Editing an antibody Fv against a RelE/StbE family toxin

Target, an addiction module toxin of the RelE/StbE family from Alphaproteobacteria: MRIRATSSAERDLVGIRRYISVDNPRAAQRVVGRIRSSAMRLVDQPEIGRPGERDGTREWVVSGLPYIIVYRVDWTRAEIVLLNVFHGAQDR

Starting Fv: VH: EVHLQQSGPELVKPGASVKMSCKTSGYTFTDFMMHWMKQSHGKSLEWIGGIITLLDVPTYNQKFKVRATLTVGRSSSTAYMDLRSLTSEDSAVYYCVRVDEESLYAFDVWGAGTTVTVSS VL: DIVLTQSPGSLTVSLGQRATISCRASESVTGNGHTYMHWYQQKPGQSPKLLIYRASILAFGIPARFNGSGSGTDFALTINPVEADDVATYFCQQSLKLPVTFGGGTKLEIK

The two are predicted to dock like this:
């Protein structure tokens, strides 16, 4: 399976990077990098996330980080589609 | 058995600093964030901040950001909080608390607390 | 900051009766299809203990006589029946927005 981020998911990651960079630019890169590398687990385990609130979506909590990946599995195209990345205790 | 062992009580004068510790056992330290709470006698809890233990990345409540520093010793599975420029208003019990991100930031495991007393 | 207002500040009930504690948030604590409200028990001289997370889910080892309900801005913790071991202060907590905030607490006492 291949993994793809929507423009909405990419904007979320830019926002996370920007928020952290105010106080700690090196940490921003590490956090975003960790989110991306954790998302690669979905390639091997597409259904590891729990069912999301919206039909056809799933949610994956990144271990040890305060971020939730919202995604869907497109079985027809053999793709994991990242829809959003939210902070579990952060203003949207 | 998950356990958070906090350092002993501190009696200090105004203007001092304290560094308190939270040694963990019974789980993988870097799989969970560590958070710190303040509770003044007879009052509610205030969130000081949290730290991504895997990456050593802290986030602070703006109220405490100038005076608090969160760090970790990953090899010893220990979290630390350094609190500077203490006043009598800082006399409180300070808790380290493990967060459970899957419960959407419920705090599932609490240390017993470190009592800090600031007296003239 | 999201302010959590608990009522009543203290509550006295008889053994075997129902106790209900309210928590009102200054803005909705529902986001991303989830409710970010949690409840804690703190007995005298002890640290807080998680009772209920995500408004209504019992934490591990918590007896079923504890029940959480509510959505949006209005939440309740119900204890039925109240037992002697329930003498404590109870706090609500939101985790939707930073800073994380707690309610002012409700002391439960038994006649």
């Amino acid at each position: 399976m291949r993994i793809r981020a929507t423009s909405s998911a990419e904007r979320d990651l830019v926002g996370i990077r920007r928020y952290i960079s105010v106080d700690n630019p090196r940490a921003a890169q590490r956090v975003v990098g960790r989110i991306r590398s954790s998302a690669m687990r979905l390639v091997d385990q597409p259904e590891i996330g729990r069912p999301g609130e919206r039909d056809g979506t799933r949610e994956w909590v990144v271990s040890g980080l305060p971020y939730i990946i919202v995604y869907r599995v497109d079985w027809t195209r053999a793709e994991i589609v990242l829809l959003n990345v939210f902070h579990g205790a952060q203003d949207r | 058995e998950v356990h958070l062992q906090q350092s002993g009580p501190e009696l200090v004068k105004p203007g001092a600093s304290v560094k308190m510790s939270c040694k963990t056992s019974g789980y993988t330290f870097t799989d969970f964030m560590m958070h710190w709470m303040k509770q003044s006698h007879g009052k509610s809890l205030e969130w000081i901040g949290g730290i991504i233990t895997l990456l050593d990345v802290p986030t602070y409540n703006q109220k405490f950001k100038v005076r608090a520093t969160l760090t970790v010793g990953r090899s010893s599975s220990t979290a630390y909080m350094d609190l500077r420029s203490l006043t009598s208003e800082d006399s409180a019990v300070y808790y380290c608390v493990r967060v459970d991100e899957e419960s959407l930031y419920a705090f599932d495991v609490w240390g017993a607390g470190t009592t800090v007393t600031v007296s003239s | 900051d999201i302010v959590l207002t608990q009522s009543p500040g203290s509550l006295t009930v008889s053994l075997g009766q129902r106790a209900t504690i309210s928590c009102r948030a200054s803005e909705s604590v529902t986001g991303n299809g989830h409710t970010y409200m949690h409840w804690y028990q703190q007995k005298p001289g002890q640290s807080p203990k998680l009772l209920i997370y995500r408004a209504s889910i019992l934490a591990f080892g918590i007896p079923a006589r504890f029940n959480g309900s509510g959505s949006g801005t209005d939440f309740a913790l119900t204890i039925n029946p109240v037992e002697a071991d329930d003498v404590a202060t109870y706090f609500c907590q939101q985790s939707l927005k930073l800073p994380v905030t707690f309610g002012g607490g409700t002391k439960l006492e038994i006649k």

The site spanned a helical face (Asp23 to Arg34), the region from Arg50 to Ile68, and the C-terminal stretch around His87 to Arg92. Binder residues are marked HC (heavy chain) or LC (light chain) and numbered sequentially along each chain, so any unmarked residue is the target's. All structures here were modeled, and every binding effect is a prediction drawn from them, not a measurement.

In round 1, under HC Glu101Asp + HC Tyr105Arg, predicted affinity fell below the starting design's. HC Tyr105 had rested on Pro66, while HC Glu101 only grazed Val61, Gly64 and Leu65. The variant could not be placed reliably, so I can only suspect that arginine replaced the ring on proline poorly.

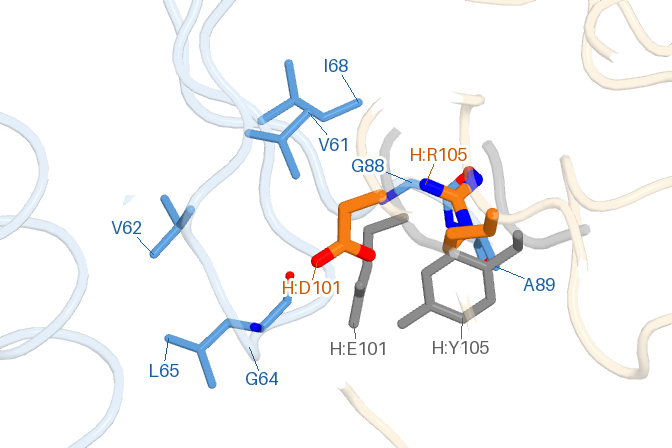
HC Tyr105Arg + HC Glu101Asp near Val61, Leu65 and Ala89, with old side chains gray, new ones orange and target residues blue. Here and below, any dashes link polar atoms that lie close in one sampled model; the text counts only contacts that most of the models share.

Round 2, HC Leu104Pro + LC Ile57Asp, was predicted to bind far more tightly than the start. In CDR-H3, HC Leu104 had only brushed Arg50 and Ile68, whereas proline nestled against Val61, Ile68 and Gly88. HC Tyr105 also reached His87, though HC Glu102 lost a backbone hydrogen bond to Arg50. LC 57 made no lasting contact either way. A compact, rigid ring plausibly suited this nonpolar patch, but the edits were not separated. Both entered the running best.

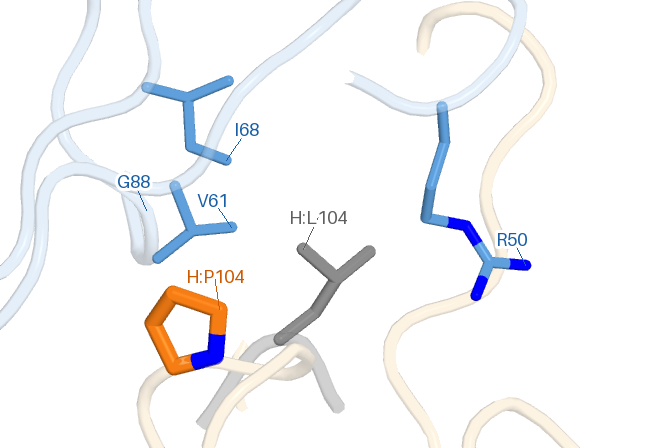
HC Leu104Pro with Arg50, Val61, Ile68 and Gly88.

For round 3, calculations indicated that HC Pro104Tyr + LC Gly33Tyr strongly disfavored complex formation. No dependable pose emerged. Tyrosine may have been too large for the proline's niche, or may have disturbed the backbone hydrogen bond between LC Gly33 and Glu53.

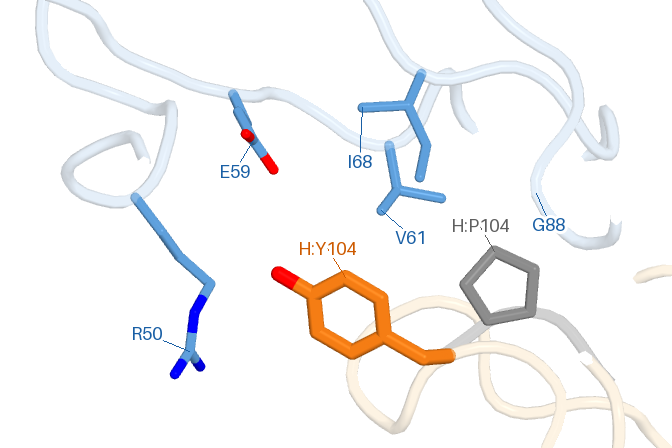
HC Pro104Tyr overlaid on the earlier design's pose, with Val61, Ile68 and Gly88.

Introduced in round 4, HC Ile52Gln + HC Glu102Tyr was a large predicted setback. HC Ile52 in CDR-H2 had covered Leu65 and Pro66, but glutamine kept only Pro66. Tyrosine gave up HC Glu102's salt bridge to Arg50. Those losses seemingly outweighed new packing by HC Asp31 on Ser63 and HC Met33 on Leu65.

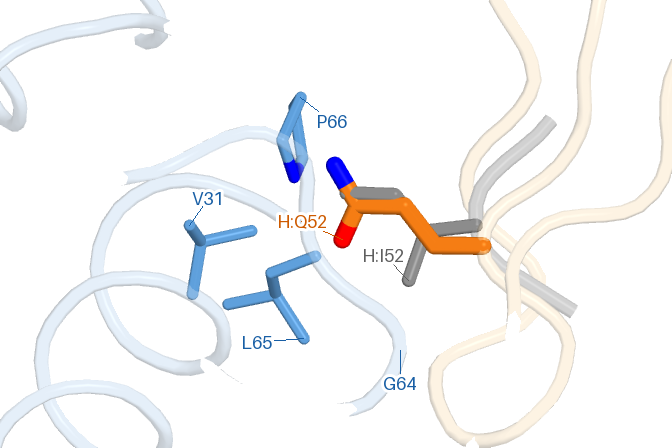
HC Ile52Gln with Val31, Gly64, Leu65 and Pro66.

Under round 5's HC Leu55Tyr + HC Glu101Thr + HC Tyr105Trp, modeled affinity dropped. The larger rings touched more, with HC Tyr55 adding packing on Arg30 and Leu65, and HC Trp105 on Gly88. HC 101 stayed marginal. However, the backbone hydrogen bond from HC 55 to Arg30 disappeared, HC Val57 left Ala27 and HC Pro104 left Gly88. The added bulk may have shifted its neighbors.

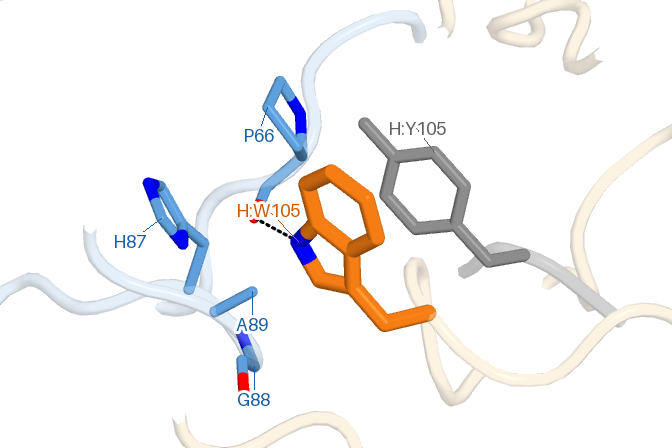
HC Tyr105Trp with Pro66, His87, Gly88 and Ala89.

Round 6, HC Ile52Leu + LC Asn32Trp, was expected to bind much more weakly than the running best. LC Asn32 had sat at the edge of Glu53 and Arg92, and HC Ile52 on Leu65 and Pro66. With no trustworthy pose, I could not tell whether the altered branching or the bulky indole mattered more.

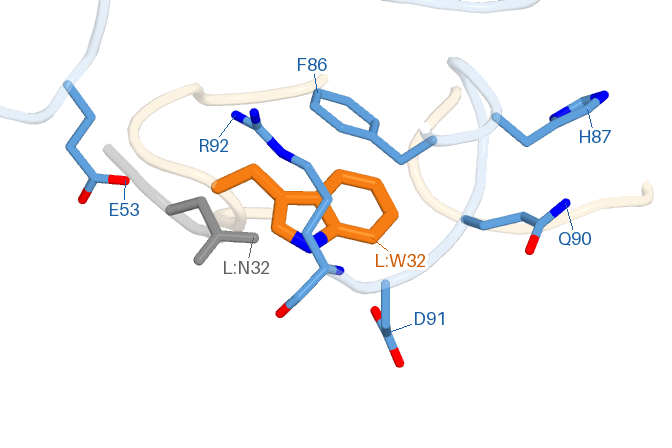
LC Asn32Trp overlaid on the earlier design's pose, with Glu53, Phe86 and Arg92.

In round 7, the calculations had HC Leu55Gln + LC Leu98Phe working strongly against the complex. HC Leu55 had lain on Val31 and Arg34 of the helix, and LC Leu98 on Ala89. The new placement was uncertain, but a polar amide against valine or a large ring against alanine could each have fitted badly.

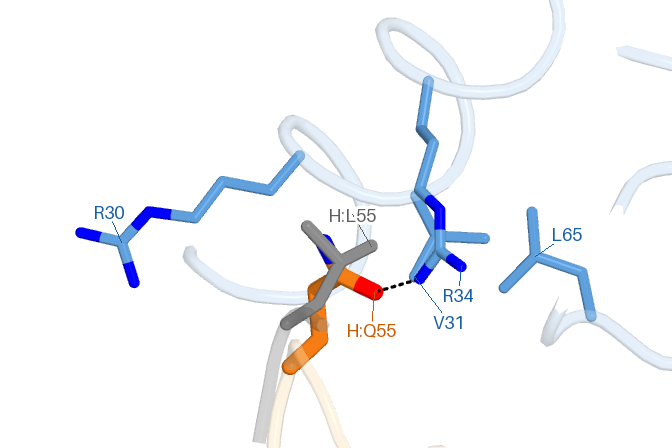
HC Leu55Gln with Arg30, Val31, Arg34 and Leu65.

LC Arg54Lys + LC Ser95His, in round 8, was a major setback for predicted binding. Lysine no longer approached Arg50, ending a close pairing of like charges, and histidine skimmed Gly88 and Ala89 as serine had. The damage seemed indirect, since HC Pro104 lost Gly88 and HC Tyr105 lost His87 and Ala89.

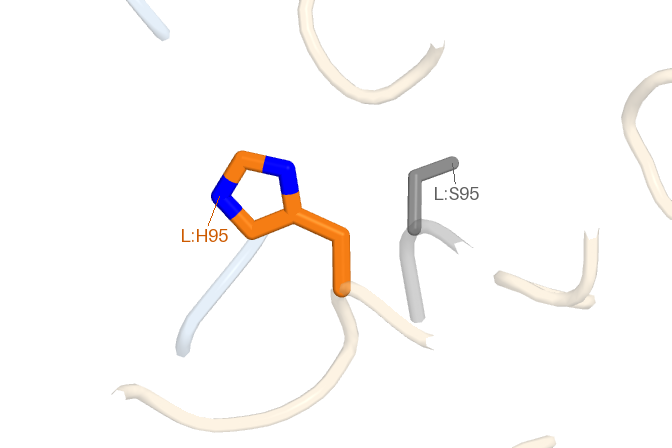
LC Ser95His, with no target residue near enough to draw.

With HC Leu54Ala + HC Val57Trp in round 9, computed affinity went down. Alanine gave up most of leucine's contact with Arg34. Tryptophan kept Ala27 and reached Ile20, but the intervening HC Leu55 lost Val31 and its backbone hydrogen bond to Arg30. Redistributing bulk apparently unsettled CDR-H2 on the helix.

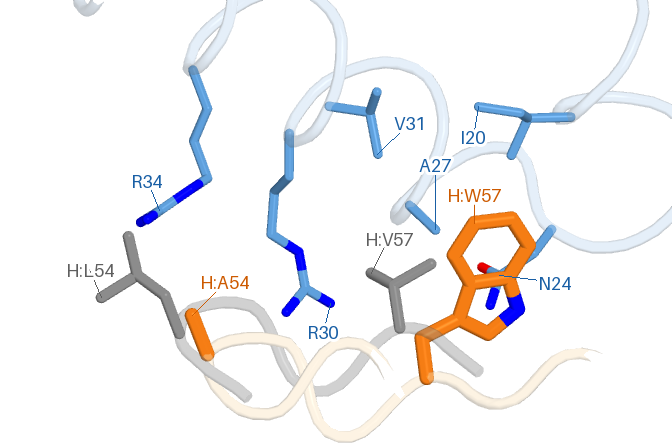
HC Val57Trp + HC Leu54Ala with Ile20, Ala27, Val31 and Arg34.

Round 10, HC Glu102Asp + LC Val29Ala, was predicted to be a tighter binder than the running best, and both edits were kept. The shorter acid lost the salt bridge and only grazed Arg50 and Val61, while LC 29 had no stable target contact before or after. The contacts did not explain this gain.

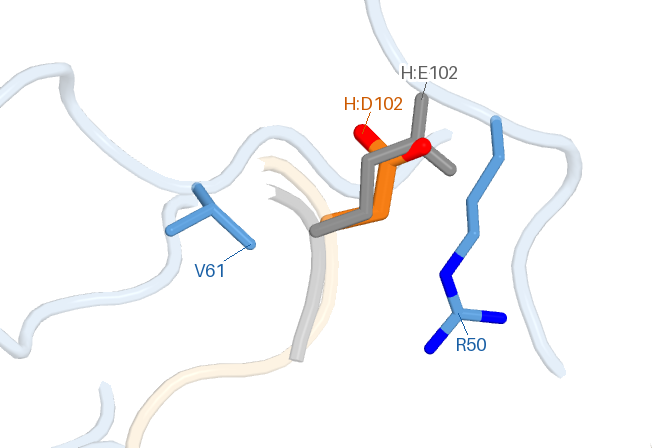
HC Glu102Asp with Arg50 and Val61.

Calculations for round 11 indicated that HC Phe32Pro + HC Asp102Glu heavily disfavored binding. No reliable pose was found. Glutamate had been workable at HC 102 earlier, which cast suspicion on the proline. HC Phe32 had hardly met Gly64, but proline could have distorted CDR-H1 beside HC Asp31, whose backbone hydrogen-bonded to that glycine in the starting design.

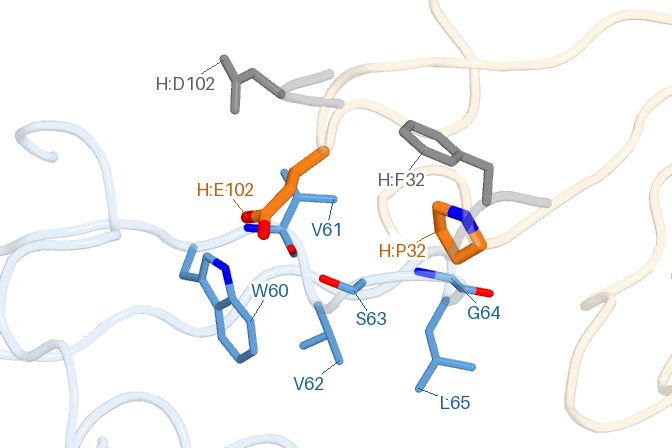
HC Phe32Pro + HC Asp102Glu overlaid on the earlier design's pose, with Val61, Ser63 and Gly64.

Round 12's HC Pro104Asp + HC Tyr105Phe + LC Leu98Ile was a severe modeled setback. HC Tyr105 had spanned Pro66 and His87 to Ala89, and LC Leu98 had lain along His87, Ala89 and Asp91, with a backbone hydrogen bond to Gln90. The variant had no convincing pose. Putting a charge against Val61 and Ile68 was a plausible cause, though the subtler swaps could have contributed.

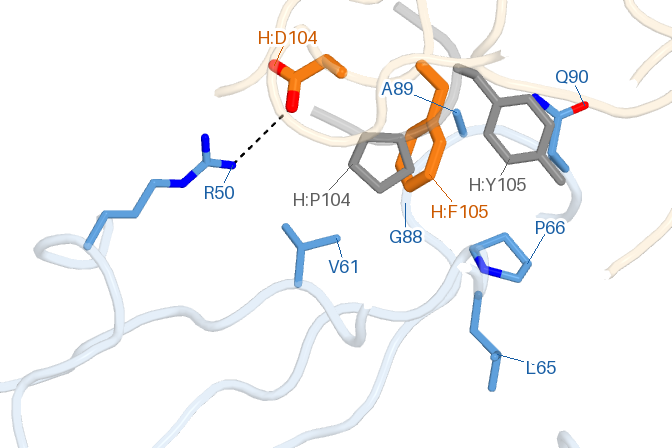
HC Tyr105Phe + HC Pro104Asp with Val61, Pro66, Gly88 and Ala89.

Under HC Thr30Ser + LC Asn32Val + LC Arg54Gln in round 13, predicted affinity declined. HC 30 stayed peripheral to Gly64, LC 32 traded Phe86 for Arg92, and LC Leu98 lost Asp91. Glutamine replaced the like-charge contact with Arg50 by a hydrogen bond, and new hydrogen bonds formed to Arg92 and Ala89. That looked helpful, so the contacts left the decline largely unexplained.

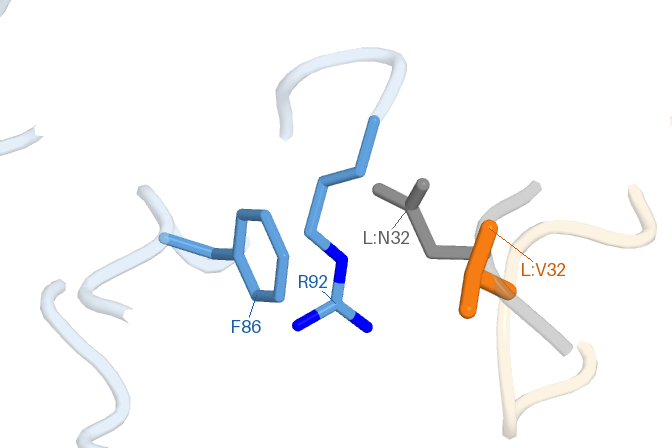
LC Asn32Val with Phe86 and Arg92.

Round 14, HC Asp100Ser + LC Ala55Asn, was predicted to bind more tightly than the running best and replaced it. Neither position held a steady target contact, old or new. However, LC Asp57, introduced in round 2, now formed a salt bridge with Arg50. The edits may have acted indirectly by settling the loops.

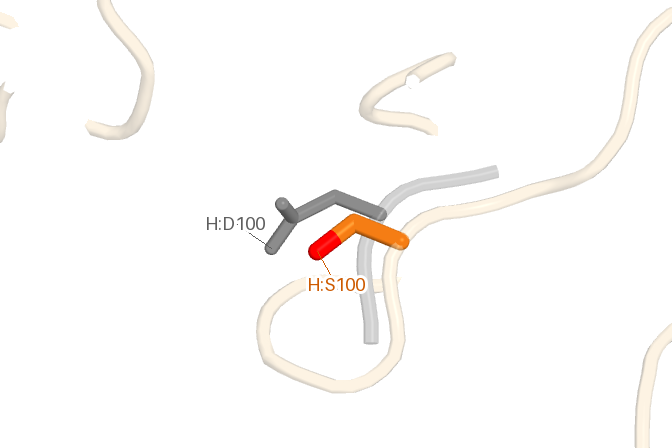
HC Asp100Ser, with no target residue within drawing range.

In round 15, HC Ile52Val + LC Lys97Arg + LC Leu98His was calculated to disfavor the complex sharply. In CDR-L3, arginine reached Arg92, and histidine traded His87 for Gln90 and Asp91 while keeping Ala89. The smaller valine held Leu65 but lost Pro66. HC Leu55 also lost its backbone hydrogen bond to Arg30 and its packing on Arg34, and HC Val57 left Ala27, suggesting that the light chain's gains could not offset a loosened CDR-H2.

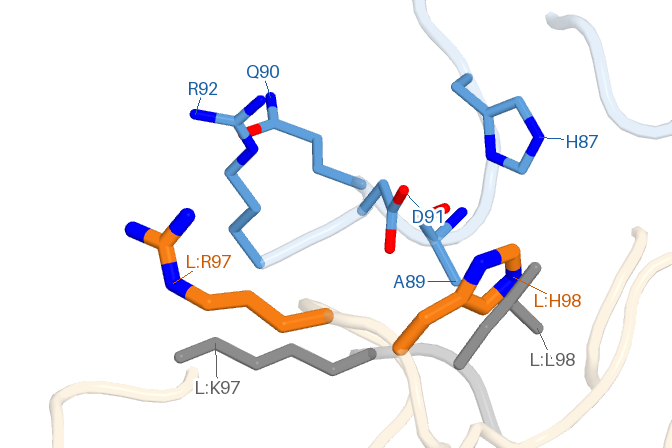
LC Leu98His + LC Lys97Arg with His87, Ala89, Gln90, Asp91 and Arg92.

Introduced in round 16, HC Pro104Gly + LC Leu96Asn was a large setback for expected binding, and its pose was unresolved. Glycine removed the ring that had sat on Val61, Ile68 and Gly88, and probably made the loop floppier. LC Leu96 had bonded to Gln90 through its backbone, so asparagine's effect was harder to judge.

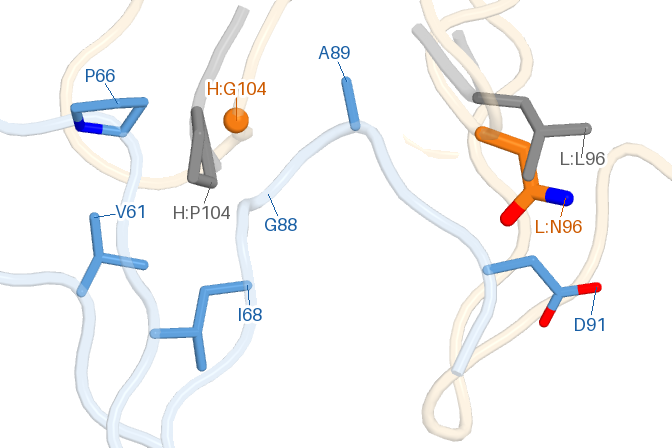
HC Pro104Gly + LC Leu96Asn with Val61, Ile68, Gly88 and Asp91.

Under round 17's LC Thr30Ser + LC His34Asn + LC Tyr36Val, modeled affinity rose, and all three edits were carried forward. LC Ser30 hydrogen-bonded to Asp91, where threonine had made no steady contact. LC Asn34 gave up histidine's hydrogen bond to Glu59 and most of its packing on Glu53, and LC Val36 lost a faint contact with Gly88. LC Leu96 moved its backbone hydrogen bond from Gln90 to Asp91 and packed there, while HC Asp102 formed a salt bridge with Arg50. Smaller CDR-L1 side chains may have let the target's tail reseat.

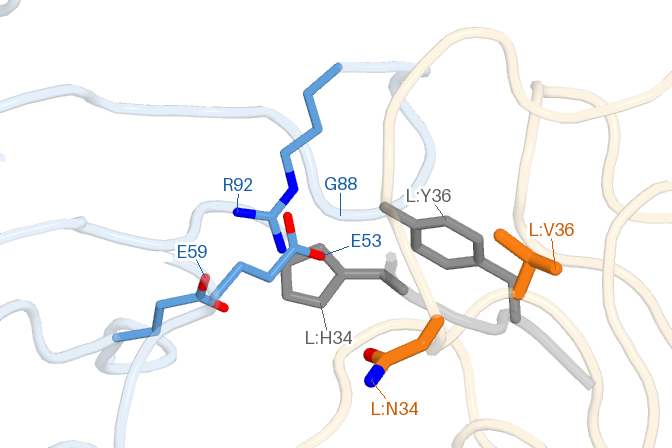
LC His34Asn + LC Tyr36Val with Glu53, Glu59, Gly88 and Arg92.

Round 18, HC Ile52Met + HC Pro104Gly + LC Leu96Asp, was computed to bind far more weakly than the running best. Methionine kept Leu65 and Pro66 and added Val31, but glycine left the patch around Val61 almost bare. LC Asp96 lost the hold on Asp91, perhaps through charge repulsion, and LC Ser30's hydrogen bonds there went too.

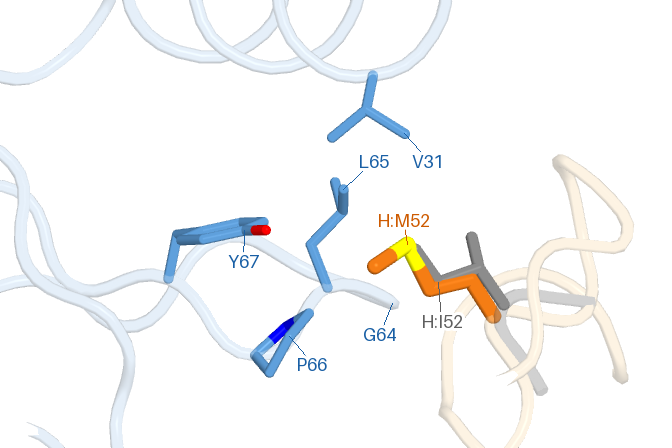
HC Ile52Met with Val31, Leu65 and Pro66.

The best design overall came from round 17 and was predicted to bind far better than the start, in a confidently modeled pose. It carried HC Asp100Ser + HC Glu102Asp + HC Leu104Pro + LC Val29Ala + LC Thr30Ser + LC His34Asn + LC Tyr36Val + LC Ala55Asn + LC Ile57Asp.

Final Fv: VH: EVHLQQSGPELVKPGASVKMSCKTSGYTFTDFMMHWMKQSHGKSLEWIGGIITLLDVPTYNQKFKVRATLTVGRSSSTAYMDLRSLTSEDSAVYYCVRVSEDSPYAFDVWGAGTTVTVSS VL: DIVLTQSPGSLTVSLGQRATISCRASESASGNGNTVMHWYQQKPGQSPKLLIYRNSDLAFGIPARFNGSGSGTDFALTINPVEADDVATYFCQQSLKLPVTFGGGTKLEIK

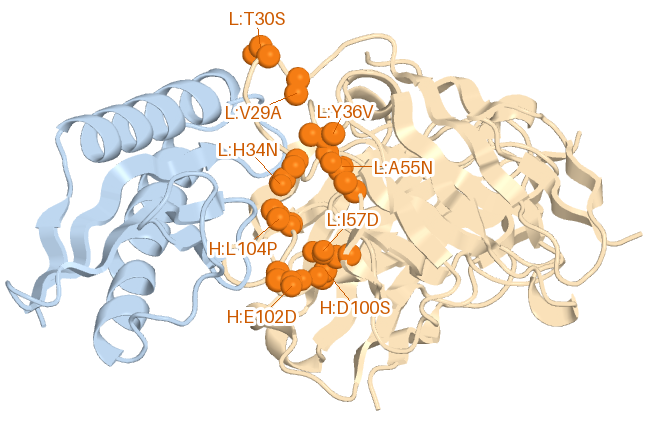
The whole final complex, with the target pale blue, the binder pale orange and side chains that differ from the start as orange spheres.

Since edits always came in groups, the preferences at single positions remain inferences. The predictions favored a snug nonpolar center, with proline at HC 104 on Val61, Pro66, Ile68 and Gly88, tyrosine at HC 105 across Pro66 and His87 to Ala89, and isoleucine at HC 52 on Leu65 and Pro66. Along the helix they favored medium aliphatic side chains, namely HC Leu54, HC Leu55 and HC Val57. LC Leu98 covered His87 and Ala89.

Around that center, the favored design met Arg50 with acids at HC 102 and LC 57, and Asp91 with a small hydrogen-bonding residue at LC 30 and leucine at LC 96. It also kept HC Asp31's backbone bond to Gly64 and HC Lys65's salt bridge to Asp23. The predictions argued against bulk, charge or glycine at HC 104, bigger rings along the helix, an acid facing Asp91, and any new contact that came at the cost of seating CDR-H2 or CDR-H3. Even conservative swaps at HC 52 and LC 98 appeared only in variants with weaker predicted binding.